User: Which surface does this nanobody cover on its target, a bacterial putative Se/S carrier protein-like domain-containing protein?

Target: MKTTTKECHSTGSYVAIFLSIHYVLKAEQLLKAGGIPLDVVPVPREISGDCGMAITFAPAQLAEVQSILGAADIAIARIFCKEAEGSYREIPWKEQ

Starting nanobody: DVQLQASGGGSVQAGGSLRLSCVASQNLSITVLRGWYRQVPGSQRERVALIYRDYIDYAGSVEGRFTISRDNAKNSIYLQMNNLKPEDSAVYYCRAANSSSYWGQGTQVTVSS

Advisor: It covers two helical stretches of the target, K26 to G34 and E64 to A72, plus the loop residue D73. Small and nonpolar residues dominate, with charges among them. Numbering is sequential along each chain, with no antibody scheme. All structures and outcomes here are predictions, and real binding may differ.

User: Trial 1 makes two mutations in the binder's CDR2: Y to D at position 52 and Y to R at position 55. What happens?

Advisor: Predicted affinity falls sharply. In the starting design, our baseline, Y52 lies against the target's L30, A33, G34 and I68, and Y55 against Q29 and L30. The variant has no reliable pose. Charges probably suit this largely nonpolar patch poorly, though neither mutation is isolated.

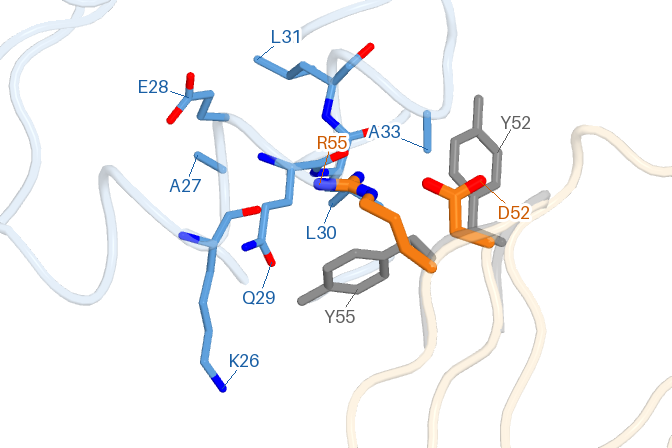
Y to D at position 52 and Y to R at position 55, overlaid on the earlier pose near target Q29, L30 and A33, with old side chains gray, new ones orange and target residues blue. The close-ups each come from a single predicted structure, whose polar contacts are dashed; the text goes by what most predictions agree on, which may be fewer bonds.

User: What about L to N at position 33 in CDR1, with N to T at position 98 in CDR3?

Advisor: The pair is predicted to destabilize the complex. Binder L33 rests on target A71 and A72, while N98's backbone hydrogen-bonds to target S67. The new contacts are uncertain. Polar asparagine may be a poor partner for alanines, but threonine could also be responsible.

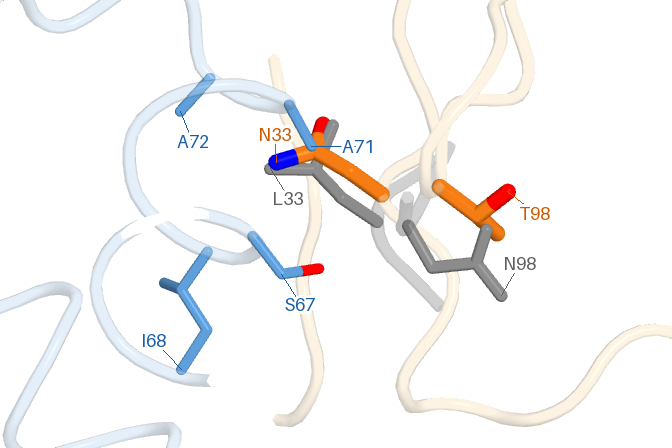
L to N at position 33 and N to T at position 98, with target S67, I68, A71 and A72.

User: And D to G at position 57, in CDR2?

Advisor: There is a large fall in predicted affinity, and the binder's placement becomes doubtful. D57 forms a salt bridge with target K26. Glycine has no side chain to supply that charge, which likely explains the loss.

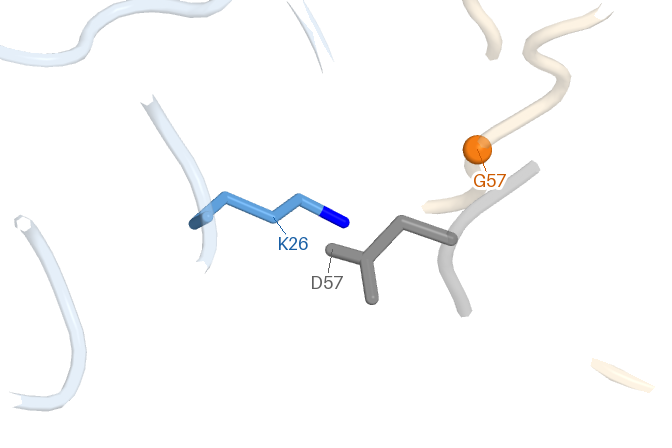
D to G at position 57, with target K26.

User: Trial 4 pairs Y to F at position 52 with N to K at position 98.

Advisor: Predicted affinity holds about level, so the baseline stays. F52 covers the same residues as tyrosine, suggesting the hydroxyl is dispensable. K98 only grazes target S67, without the earlier hydrogen bond, and binder R53 no longer lies against target G34.

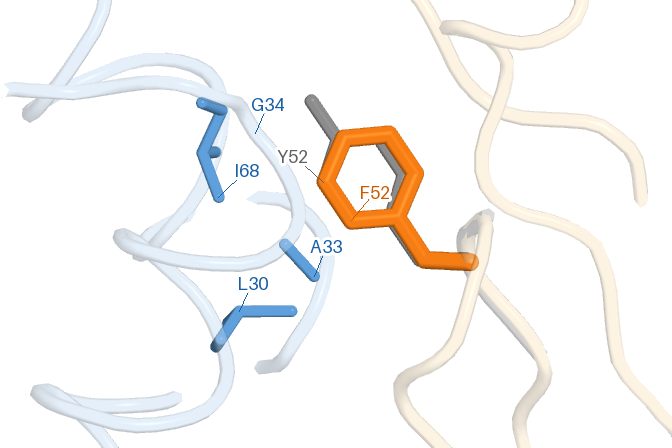
Y to F at position 52, with target L30, A33, G34 and I68.

User: How about Y to W at position 52, with R to A at position 95 in CDR3?

Advisor: Together they are predicted to destabilize the complex severely, leaving no trustworthy pose. R95 normally makes a salt bridge with target D73 and a hydrogen bond to the A71 backbone. Alanine's side chain can do neither, and tryptophan may crowd the patch around L30, so either could be at fault.

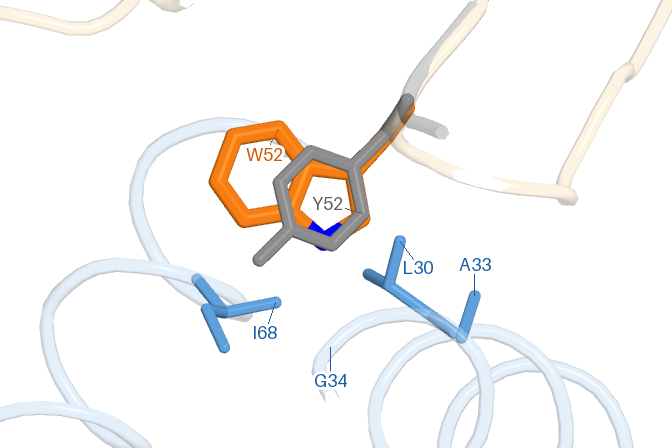
Y to W at position 52, overlaid on the earlier pose near target L30, A33, G34 and I68.

User: What does L to V at position 33 do?

Advisor: Predicted affinity rises greatly, and this becomes the baseline. Leucine touches target A71 and A72, whereas valine touches only A71, so the contacts alone don't explain the gain. Perhaps the shorter nonpolar side chain lets the binder sit more comfortably against the helix.

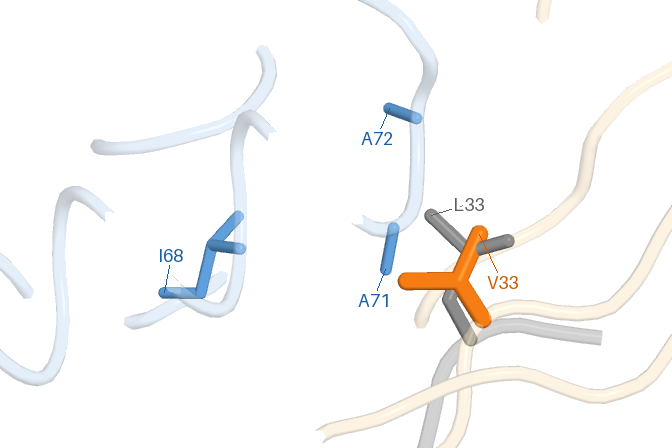
L to V at position 33, with target I68, A71 and A72.

User: Next is A to W at position 97, in CDR3.

Advisor: This is predicted to destabilize the complex heavily. Binder A97 sits against target A71, and with tryptophan no clear arrangement emerges. A space suited to a methyl group probably cannot hold a double ring.

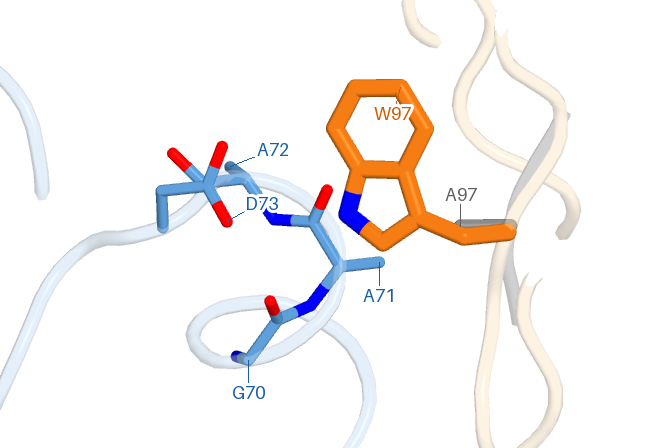
A to W at position 97, overlaid on the earlier pose near target G70, A71, A72 and D73.

User: And V to S at position 33, with D to V at position 57?

Advisor: Predicted affinity falls a long way, and the pose is unresolved. Serine puts a polar group where V33 meets target A71, while valine at 57 cannot form the salt bridge to target K26. This trial cannot separate the two effects.

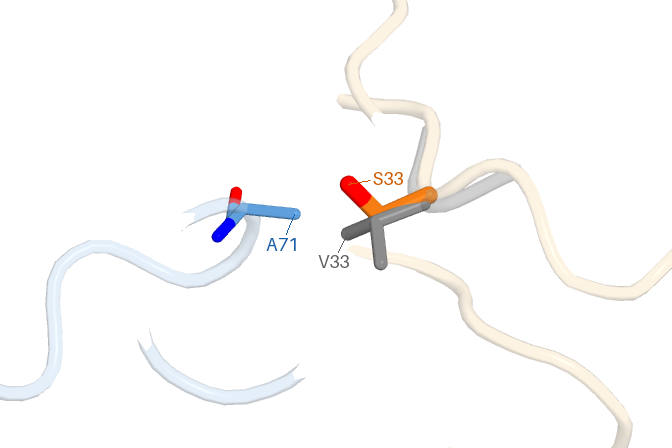
V to S at position 33, overlaid on the earlier pose near target A71.

User: Trial 9 is Y to M at position 55.

Advisor: Predicted affinity falls. Methionine still reaches target Q29 and L30, so the contacts offer no obvious cause. A flat, rigid ring may cover them better than a flexible chain.

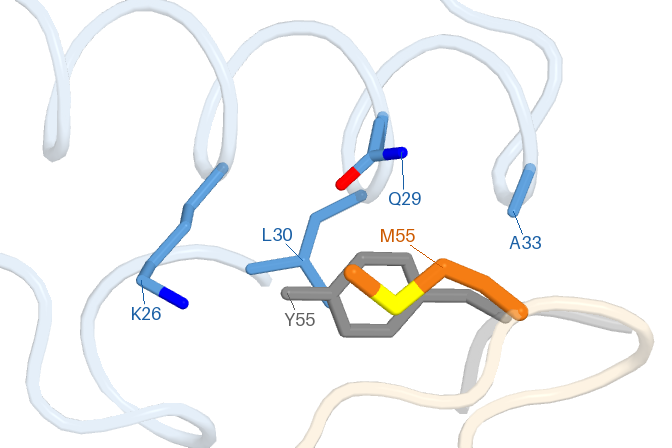
Y to M at position 55, with target K26, Q29, L30 and A33.

User: What about Y to W at position 52 by itself?

Advisor: Even alone, it is predicted to destabilize the complex greatly, with no dependable pose. Tyrosine and phenylalanine both fit against target L30, A33, G34 and I68, so tryptophan is probably too bulky. Trial 5 therefore says little about R95.

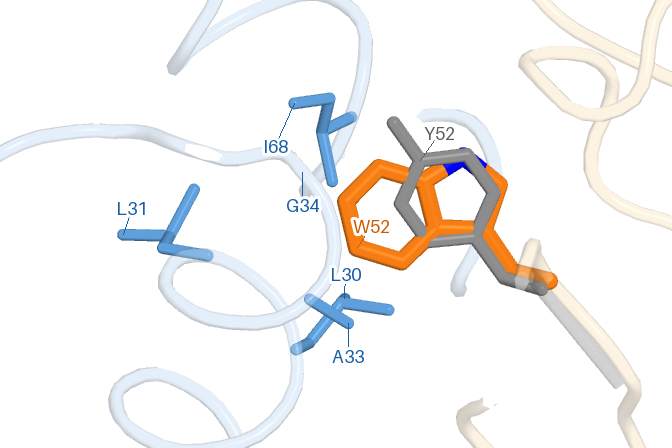
Y to W at position 52, overlaid on the earlier pose near target L30, A33, G34 and I68.

User: And L to S at position 50, in CDR2?

Advisor: A steep fall in predicted affinity follows. Binder L50 leans on target A72, and the serine variant cannot be placed with confidence. Being short and polar, serine likely leaves that alanine poorly covered.

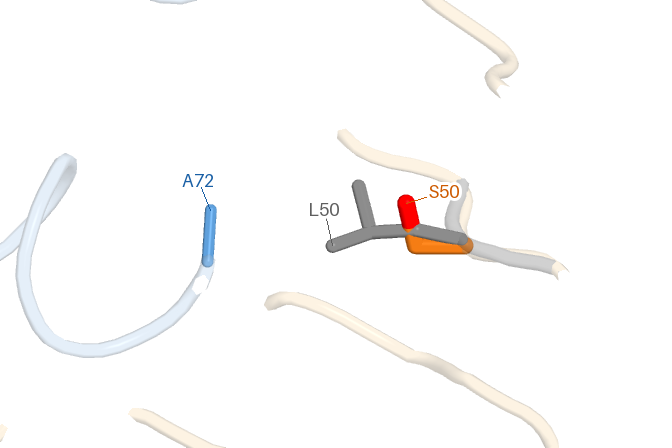
L to S at position 50, overlaid on the earlier pose near target A72.

User: How does D to Y at position 57 fare?

Advisor: It is predicted to destabilize the complex strongly, and its contacts are uncertain. Tyrosine can hydrogen-bond, but lacks the negative charge that pairs aspartate with target K26.

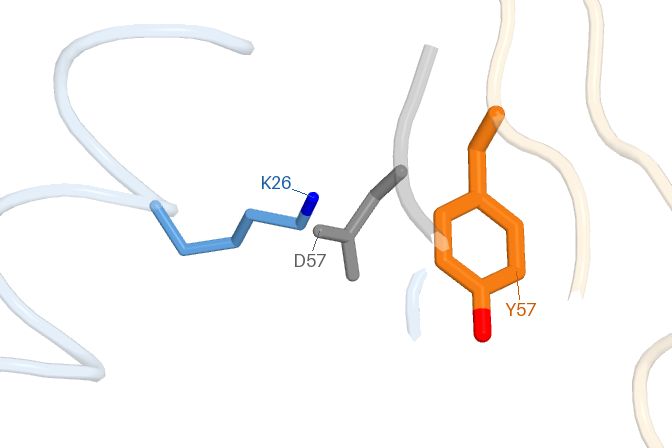
D to Y at position 57, with target K26.

User: Trial 13 is R to F at position 53, in CDR2.

Advisor: Predicted affinity is essentially unchanged, and the baseline keeps arginine. R53 touches target G34 and hydrogen-bonds to its backbone. Phenylalanine gives up that bond but lies across A33 and G34, while binder D57 gains close contact with target K26. These changes may roughly cancel.

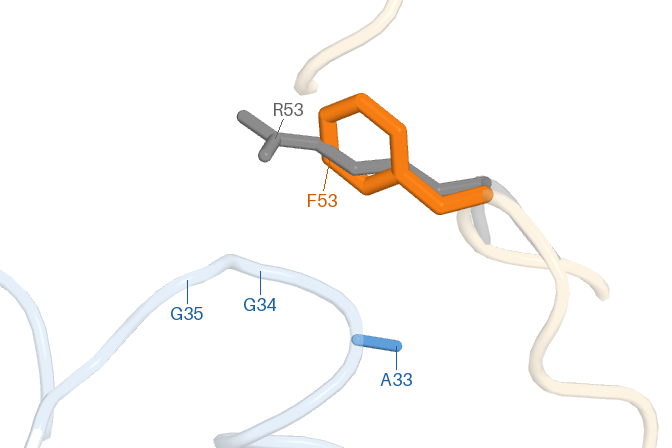
R to F at position 53, with target A33, G34 and G35.

User: And D to V at position 57 alone?

Advisor: Predicted affinity falls drastically, again without a credible pose, so trial 8's loss need not involve serine. Glycine, tyrosine and valine differ widely in size but are all uncharged, pointing to the salt bridge with target K26 as what matters.

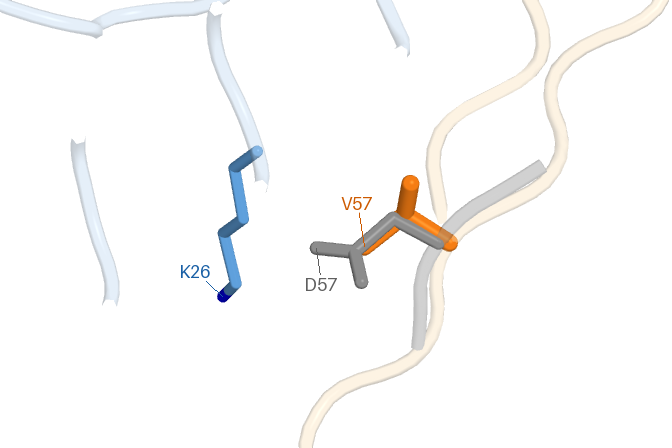
D to V at position 57, overlaid on the earlier pose near target K26.

User: What about R to N at position 53?

Advisor: That mutation is predicted to destabilize the complex. Asparagine touches target A33 and hydrogen-bonds to its backbone, but loses arginine's contacts with G34. Since phenylalanine holds level without a hydrogen bond, covering this helix end may matter more than bonding to it.

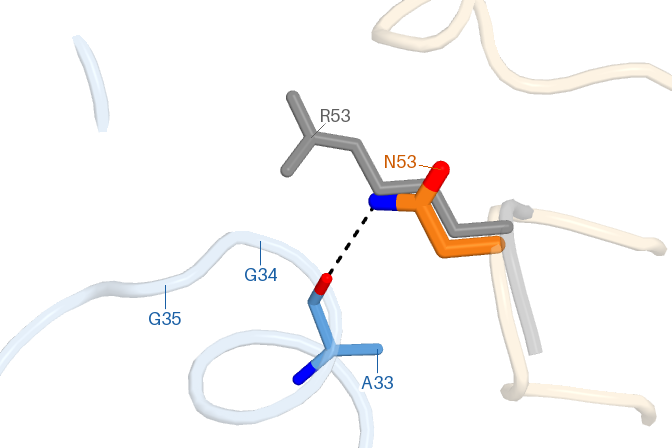
R to N at position 53, with target A33, G34 and G35.

User: Trial 16 combines Y to F at position 52 with N to R at position 98.

Advisor: Predicted affinity rises, and both mutations enter the baseline. Binder N98 only brushes target S67 and A71. Arginine forms a salt bridge with E64, hydrogen-bonds to S67 and lies along S67 and I68, contacts well beyond lysine's in trial 4. F52 keeps L30, A33 and G34 but loses I68. Arginine is a plausible source of the gain, though neither mutation is tested alone.

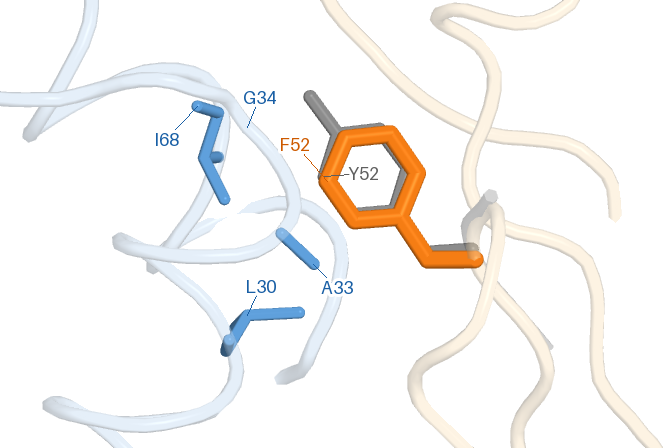
Y to F at position 52, with target L30, A33, G34 and I68.

User: And R to Y at position 53?

Advisor: This is predicted to stabilize the complex, and it is carried forward. In this baseline, R53 hydrogen-bonds to the backbone of target A33. Tyrosine instead lies across A33 and G34, whose small size may suit a flat ring. Phenylalanine makes those same contacts without a gain, on an earlier baseline, so the contacts don't explain the difference.

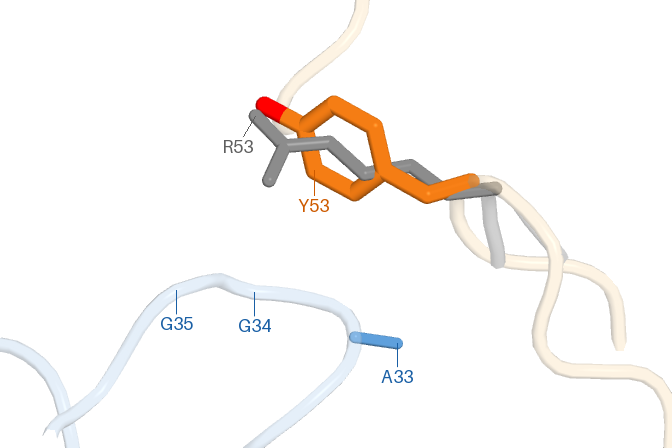
R to Y at position 53, with target A33, G34 and G35.

User: Which design is best overall?

Advisor: The one from trial 17, carrying V33, F52, Y53 and R98. Its predicted affinity is far above the starting design's, and its interface is confidently modelled, with F52 again reaching target I68.

Final nanobody: DVQLQASGGGSVQAGGSLRLSCVASQNLSITVVRGWYRQVPGSQRERVALIFYDYIDYAGSVEGRFTISRDNAKNSIYLQMNNLKPEDSAVYYCRAARSSSYWGQGTQVTVSS

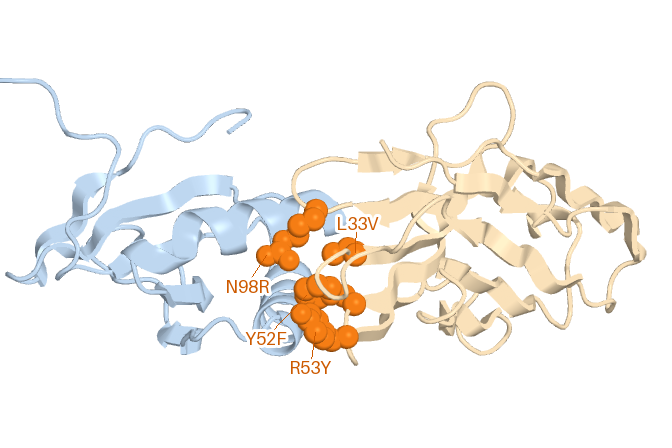
The final complex, with the target pale blue, the binder pale orange and side chains that differ from the start as orange spheres.

User: So what does this target want from a binder?

Advisor: The predictions favor close nonpolar coverage supported by matching charges. Against target A71 and A72, that means valine at binder position 33, leucine at 50 and alanine at 97. Over Q29, L30, A33, G34 and I68, it means single aromatic rings: phenylalanine or tyrosine at 52, and tyrosine at 53 and 55.

Aspartate at 57, facing target K26, is the best-supported charge, and arginine at 98 appears useful opposite E64. Binder R95 and framework Y37 engage target D73, and framework R47 bonds to the A72 backbone, though none is tested alone.

The predictions disfavor losing the charge at 57, tryptophan at 52 or 97, serine at 50, asparagine at 53 and methionine at 55.